Reading a nanobody interface with bacterial acylphosphatase

The starting design is a nanobody modelled against a bacterial acylphosphatase, with CDR2 lying over a helix and CDR3 reaching across to the neighbouring strands.

Target: MKVHWKITLLGKVQGVWFRKSTQHEARKLGLTGFVKNEKDGSVYIEVEGEEAAVSEFVAWCSHGPDLASVKNVSMTKSDLEGFNSFVIA

Starting nanobody: EVQLVESGGGLVQAGGSLRLSCAASGFTFSTSSFGWYRQAPGKQRVVVASIYASGRTYYSNSVKGRFTISRDNAKNTVYLQMNSLKPEDTAVYYCAKIDVNLRTVPTRVKFYWGQGTQVTVSS

This is the structural model for those sequences.
């Protein structure tokens, strides 16, 4: 079952290679979407794919790469967009 | 009730090996994701390795090639094999259950922690 989730990550999440690490992890899981830095210091992700793969991806997002410190993971389900790849926006 | 009990820590010389175990109970083990975290004195608790329900793993750069996370679904146990230990690996090591529930309202990401096991690596 394919799902689409909007994810916001708060904490020490910018300037720590989070976006590149996210792209790598999403692609390993066969997920599509994008990741970007927001002006407020958060990282914003839209991810699309199989529910089990999205759940695993979120588990990775909860800790992020070595230098990151994720304090909060906020999520909202949304309609499928039909993304073709996972990109850094 | 989620319970995680770590064991296998101790004192070891640099270059040595230890195997940590995390016995889990109170939930369905085979569909859960886990991690090993460590905390050195005066520092934040940081990720060391993760293993997901799929069996896929993640390793921090500081331990890649030296540490191996694994799981045994029959024994409800997560392991961390630590080889080529260095003094900088000295820390309290914590097992964590990483609970992602995409079906609750609100959607939930929560950590459950064990009590920790001390690893001390002498030079």
């Amino acid at each position: 079952m394919k799902v689409h989730w909007k994810i916001t990550l708060l904490g020490k999440v910018q300037g720590v290679w989070f976006r590149k690490s996210t792209q790598h992890e999403a692609r390993k899981l066969g997920l599509t979407g994008f990741v970007k830095n927001e002006k407020d210091g958060s990282v914003y992700i839209e991810v699309e794919g199989e529910e089990a793969a999205v759940s695993e991806f979120v588990a990775w997002c909860s800790h992020g790469p070595d230098l990151a410190s994720v304090k909060n993971v906020s999520m909202t389900k949304s309609d499928l967009e039909g993304f073709n790849s996972f990109v850094i926006a | 009730e989620v319970q995680l009990v770590e064991s296998g820590g101790g004192l070891v010389q640099a270059g040595g090996s230890l195997r940590l175990s995390c016995a889990a109970s109170g939930f369905t083990f085979s569909t859960s994701s886990f991690g090993w975290y460590r905390q050195a004195p005066g520092k934040q608790r940081v990720v060391v390795a993760s293993i997901y329900a799929s069996g896929r793993t993640y390793y921090s750069n500081s331990v890649k090639g030296r540490f191996t996370i694994s799981r045994d679904n029959a024994k409800n146990t997560v392991y961390l094999q630590m080889n080529s230990l260095k003094p900088e690996d000295t820390a309290v090591y914590y097992c964590a259950k990483i609970d992602v529930n995409l079906r609750t309202v609100p959607t939930r990401v929560k950590f459950y922690w064990g009590q920790g096991t001390q690893v001390t690596v002498s030079s």

Binder Tyr52, Tyr58, Ile98, Val100 and Leu102 line the target helix that includes Val54 through His63. Numbering is sequential along each chain, and edited residues always belong to the binder. All structures and outcomes here are computed, not measured.

1. Tyr58 touches target Trp60 and His63 and hydrogen-bonds to Asp66. With tryptophan in place of Tyr58, is the complex more or less stable? More stable, by prediction, and the edit is kept. Tryptophan gives up the Asp66 bonds but also reaches target Pro65, suggesting that this patch suits a broader ring.

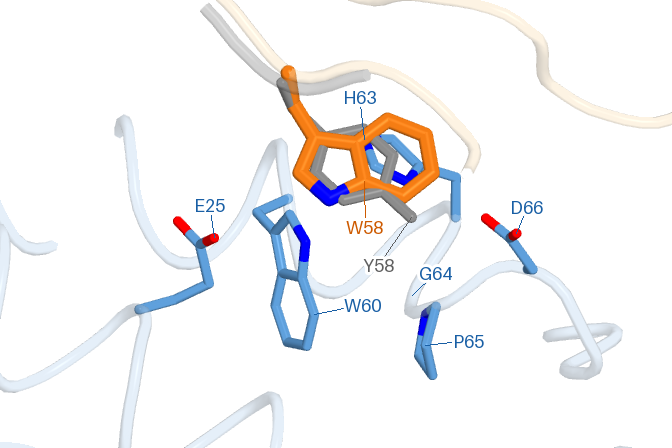
Tryptophan in place of Tyr58 near target Trp60, His63 and Pro65, with the old side chain gray, the new orange and the target blue. Throughout, dashed lines are the polar contacts of just the one model drawn; the text follows the consensus of the predictions, so the two can differ.

2. Ile98 rests on target Ala59. Does leucine in place of Ile98 bind more tightly or loosely than the best design so far? More loosely, the prediction says. Leucine still meets Ala59, but binder Val100 and Leu102 lose some packing, perhaps because the different branching shifts CDR3.

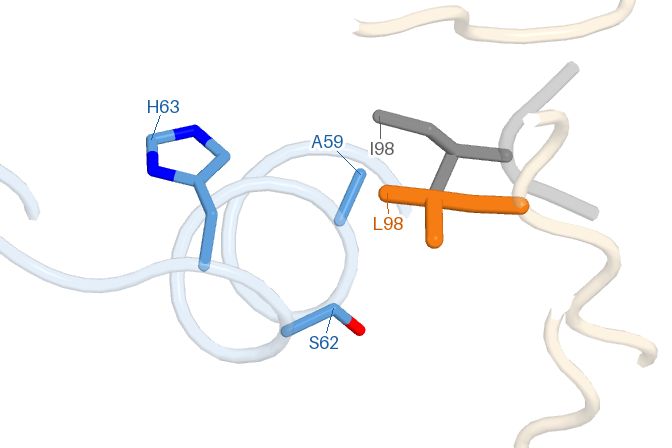
Leucine in place of Ile98, near target Ala59, Ser62 and His63.

3. Trp58 covers target Trp60, His63 and Pro65, Thr104 has no steady partner, and Phe111 meets target Ser62. Do tyrosine in place of Trp58, serine in place of Thr104 and isoleucine in place of Phe111 hurt? No, predicted binding is essentially unchanged, and the variant is set aside. Tyrosine regains a bond to target Asp66, while isoleucine only grazes Ser62. The contacts do not explain why undoing the earlier gain costs nothing here.

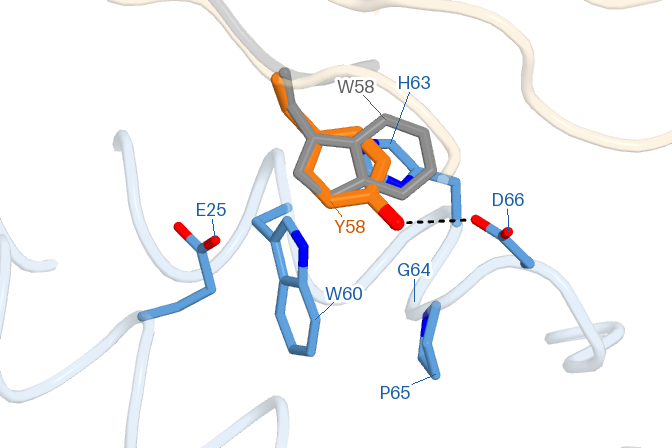
Tyrosine in place of Trp58, near target Trp60, His63 and Asp66.

4. Tyr52 lies against target Glu56, Ala59 and Trp60 and hydrogen-bonds to His63. Does tryptophan in place of Tyr52 raise or lower stability? It lowers predicted stability. The packing survives and a bond to the Glu56 backbone appears, but the His63 bond goes, so the tyrosine hydroxyl probably matters.

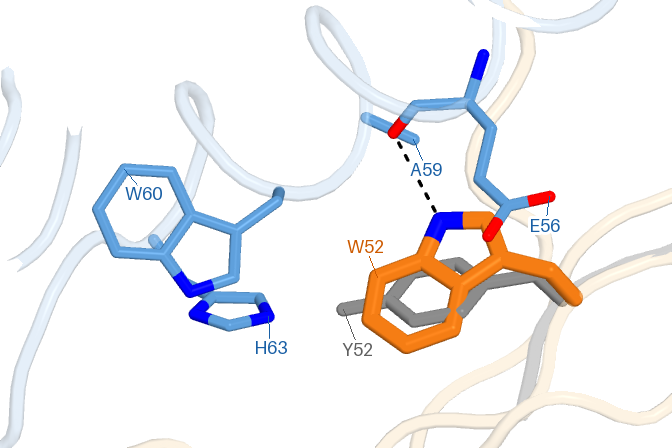
Tryptophan in place of Tyr52, near target Glu56, Trp60 and His63.

5. Leu102 nestles among target Trp5, Val54, Ser55 and Met75. Is binding tighter or looser with arginine in place of Leu102? Looser, as modelled. Arginine finds no lasting contact, and binder Arg103 loses its salt bridge to target Glu51. This largely nonpolar patch seems ill suited to a charge.

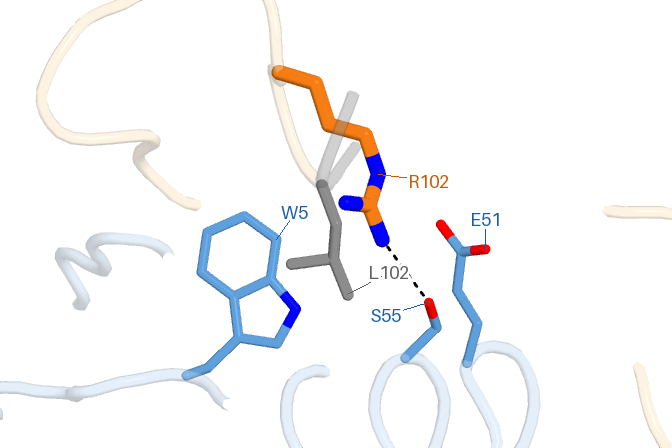
Arginine in place of Leu102, near target Trp5, Glu51 and Ser55, with the old binder laid onto the new pose.

6. Tyr52 spans target Glu56, Ala59, Trp60 and His63. Does arginine in place of Tyr52 hurt? Yes, predicted binding falls sharply. Like tryptophan, arginine trades the His63 bond for one to the Glu56 backbone. Binder Arg56 also loses its salt bridge to target Glu56, possibly because the neighbouring positive charges compete.

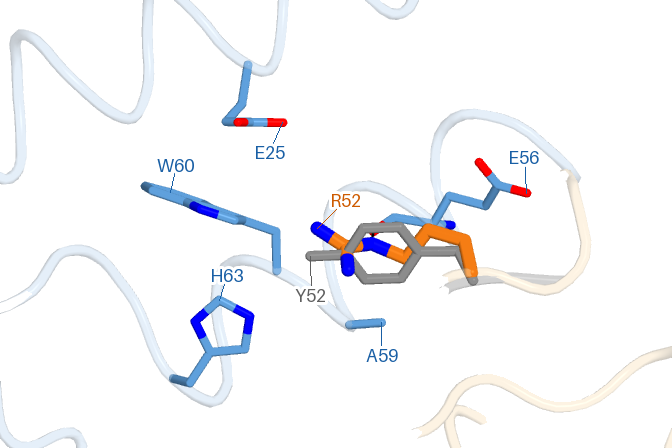
Arginine in place of Tyr52, near target Glu56, Trp60 and His63.

7. Thr104, Val105 and Arg108 make no consistent target contact. With valine in place of Thr104, proline in place of Val105 and glutamate in place of Arg108, is the complex more or less stable? It is predicted to be more stable, and all three carry forward. Proline meets target Trp5 and Lys77, while glutamate bonds to target Asn72 and touches Ser74. Binder Thr107 and Val109 gain backbone hydrogen bonds to target Met75 and Val73. This strand pairing may outweigh the loss of binder Arg103's salt bridge, though no single edit can be credited.

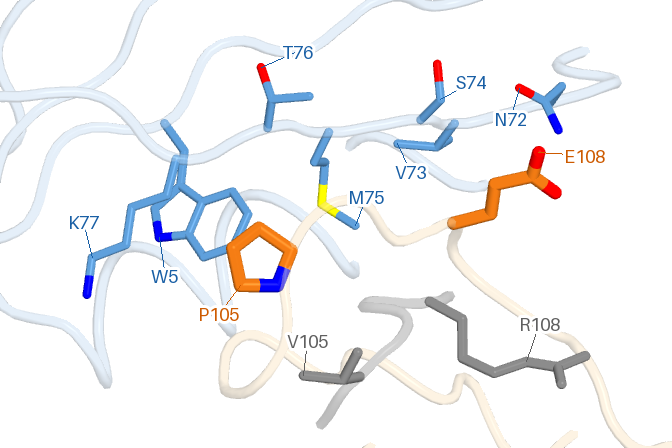
Glutamate in place of Arg108 and proline in place of Val105, near target Trp5 and Asn72 through Lys77.

8. Pro106 only brushes target Met75 and Thr76. Does threonine in place of Pro106 tighten or loosen binding? It tightens computed binding and is kept. Threonine makes equally little contact, but binder Pro105 exchanges its packing for a backbone bond with target Lys77. Removing the ring at 106 may free the chain to extend the pairing.

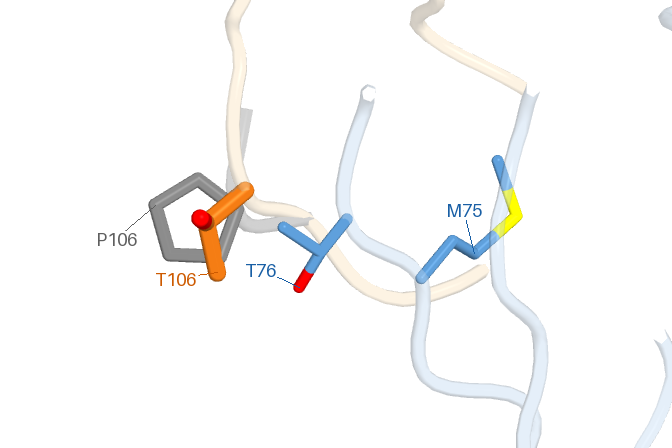
Threonine in place of Pro106, near target Met75 and Thr76.

9. Pro105 now pairs with the backbone of target Lys77. Does serine in place of Pro105 hurt? No, expected binding is about the same, and proline stays. Serine makes the same bond, suggesting that the main chain does the work here.

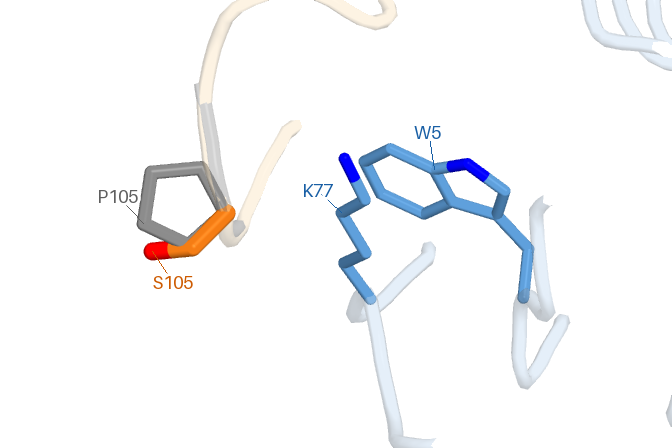
Serine in place of Pro105, near target Trp5 and Lys77.

10. Trp58 covers the target's Trp60 patch, while Pro105 and Val109 pair with target Lys77 and Val73. How does stability respond to tyrosine in place of Trp58, glutamate in place of Pro105 and isoleucine in place of Val109? It is predicted to fall. The pairing holds and isoleucine adds packing, but tyrosine misses target Trp60 and Pro65, and binder Ser50 loses its bond to target His63. These CDR2 losses may be responsible.

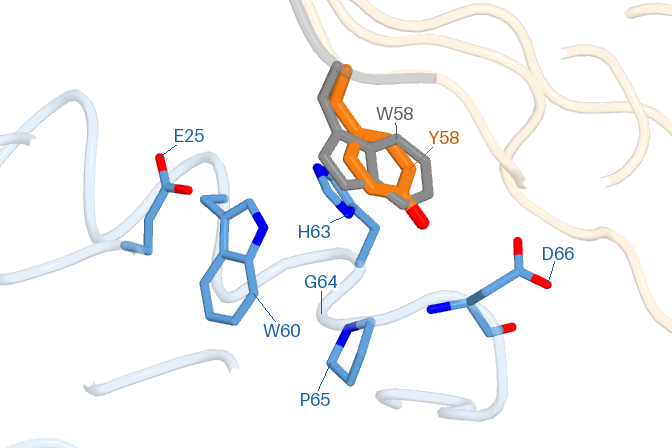
Tyrosine in place of Trp58, near target Trp60, His63 and Pro65.

11. Ser50 bonds to target His63, Arg56 forms salt bridges with target Glu25 and Glu56, and Val100 touches target Ser55, Val58 and Ala59. Is binding tighter or looser with threonine in place of Ser50, lysine in place of Arg56 and leucine in place of Val100? Looser, by prediction. The bond and salt bridges vanish, and leucine shifts from Ala59 toward target Met75. Similar chemistry apparently cannot replace the right shape, though the edits' effects are inseparable.

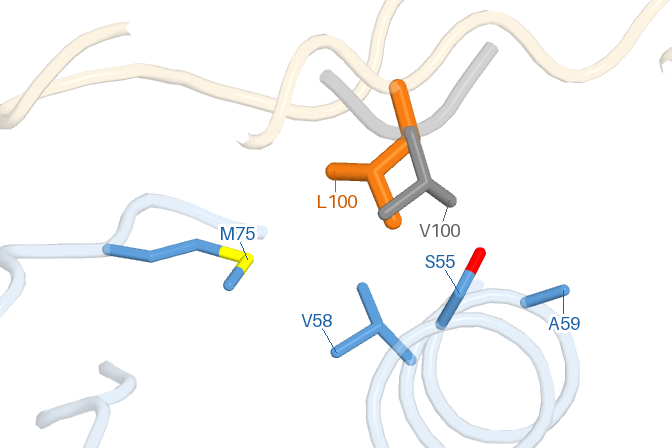
Leucine in place of Val100, near target Val58, Ala59 and Met75.

12. Glu108 bonds to target Asn72 and rests on Ser74. Does tyrosine in place of Glu108 hurt? No, modelled binding hardly changes, and glutamate stays. Tyrosine merely skims the strand, so glutamate's contacts appear dispensable.

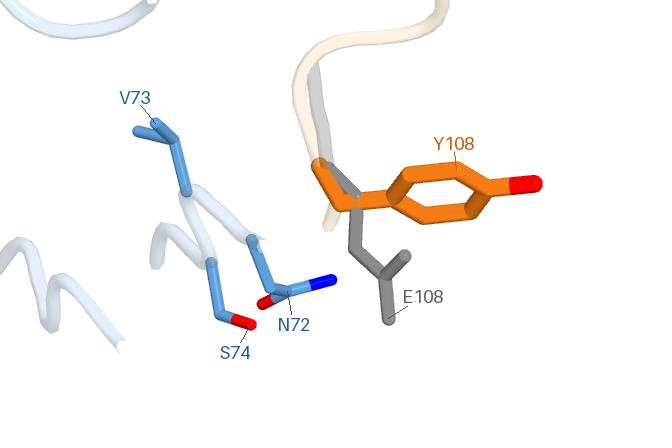
Tyrosine in place of Glu108, near target Asn72, Val73 and Ser74.

13. Ser33 grazes target Ala59, Tyr52 bonds to target His63, and Val100 sits on the same helix. With tryptophan in place of both Ser33 and Tyr52, and threonine in place of Val100, is the complex more or less stable? Far less stable, as computed. Trp33 adds helix packing and Thr100 bonds to target Ser55, but the His63 bond disappears, as does binder Ser54's bond to target Glu56. Two bulky rings may crowd CDR2.

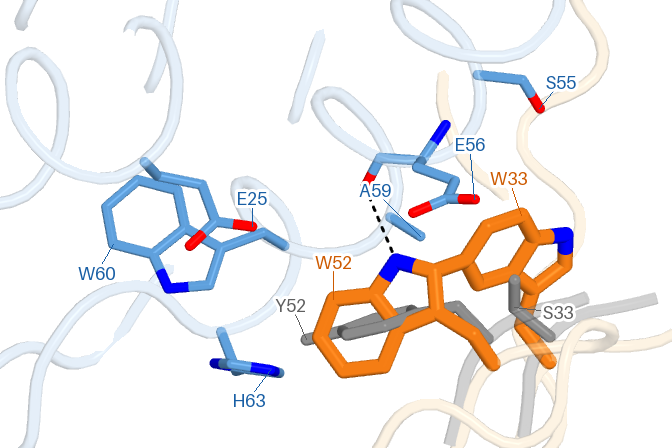
Tryptophan in place of both Tyr52 and Ser33, near target Glu56, Ala59 and Trp60.

14. Val100 meets the target helix, Thr107 pairs with target Met75, and Glu108 bonds to target Asn72. Do isoleucine in place of Val100, glycine in place of Thr107 and proline in place of Glu108 tighten or loosen binding? They loosen predicted binding greatly. Proline finds target Trp5 and Met75, but the backbone bonds to Met75 and Val73 are gone. Glycine is flexible and proline lacks an amide hydrogen, so together they plausibly undo the strand.

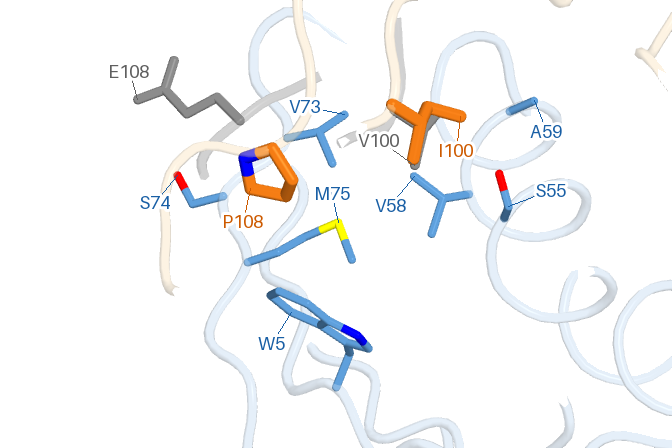
Isoleucine in place of Val100 and proline in place of Glu108, near target Trp5, Val58 and Met75.

15. Ile98 still rests on target Ala59. With CDR3 now remodelled, does leucine in place of Ile98 hurt? Yes, predicted binding weakens again. Leucine keeps Ala59, but binder Val100 loses its helix contacts, suggesting that isoleucine helps position it.

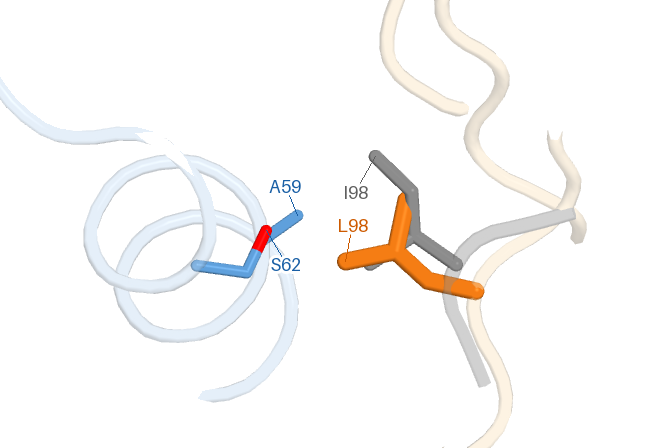
Leucine in place of Ile98, near target Ala59 and Ser62.

16. Val100 touches target Ser55, Val58 and Ala59. With only isoleucine in place of Val100, is the complex more or less stable? About equally stable in the model, and valine stays. Isoleucine retains Val58 and Ala59. This tolerance points to the glycine and proline as the likely trouble in variant 14.

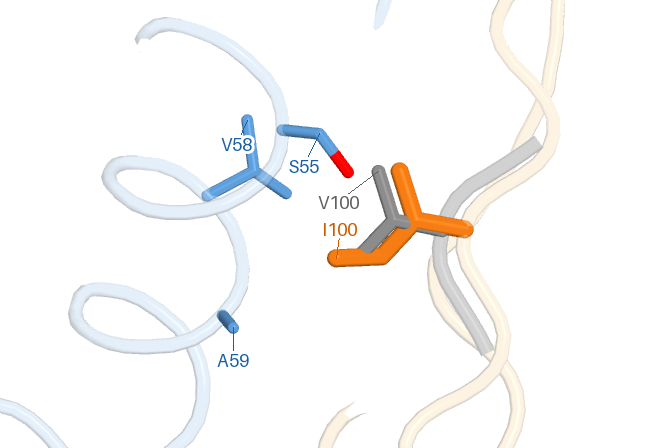
Isoleucine in place of Val100, near target Ser55, Val58 and Ala59.

17. Phe111 leans on target Ser62. Does serine in place of Phe111 bind more tightly or loosely than the best design so far? More loosely, the prediction says. Serine has no steady hold on the target. Since isoleucine is tolerated alongside other edits in variant 3, nonpolar bulk may matter more than the ring itself.

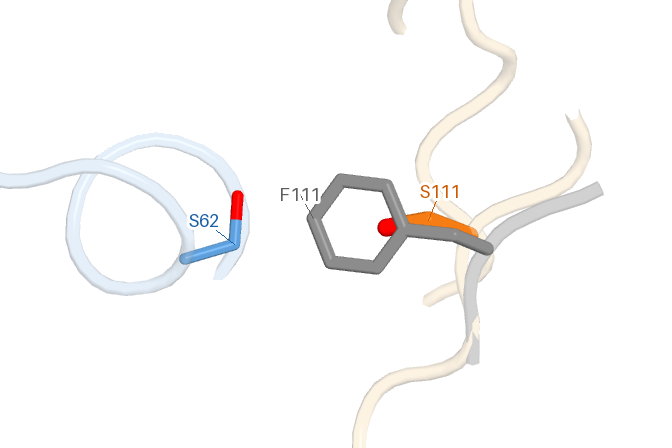
Serine in place of Phe111, near target Ser62.

The best design overall is variant 8, predicted to bind far better than the start. It carries Trp58, Val104, Pro105, Thr106 and Glu108, and its interface is modelled with confidence.

Final nanobody: EVQLVESGGGLVQAGGSLRLSCAASGFTFSTSSFGWYRQAPGKQRVVVASIYASGRTWYSNSVKGRFTISRDNAKNTVYLQMNSLKPEDTAVYYCAKIDVNLRVPTTEVKFYWGQGTQVTVSS

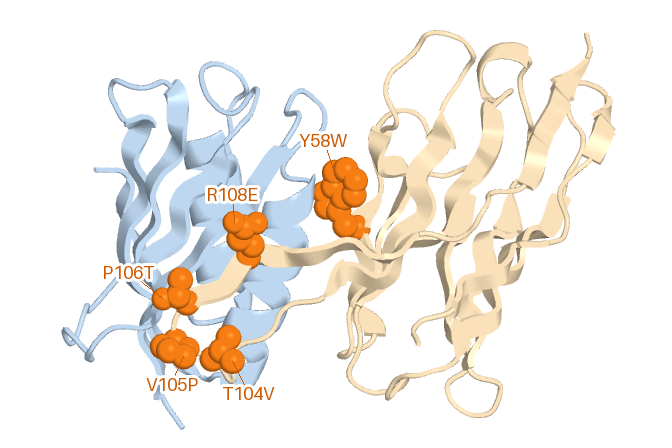
The final complex, with the target pale blue, the binder pale orange and side chains that differ from the start as orange spheres.

What does this target want from a binder? Along its helix, the predictions favor tryptophan at binder position 58 and tyrosine at 52, bonded to target His63, probably supported by binder Ser50 and Arg56. In CDR3 they favor nonpolar side chains: isoleucine at 98, valine or isoleucine at 100, leucine at 102 and something bulky at 111. They also favor a backbone at binder positions 105 to 109 that pairs with target Val73, Met75 and Lys77, with some freedom of side chain at 105 and 108. They disfavor arginine or tryptophan at 52, leucine at 98, arginine at 102, serine at 111, proline at 106, and glycine at 107 combined with proline at 108.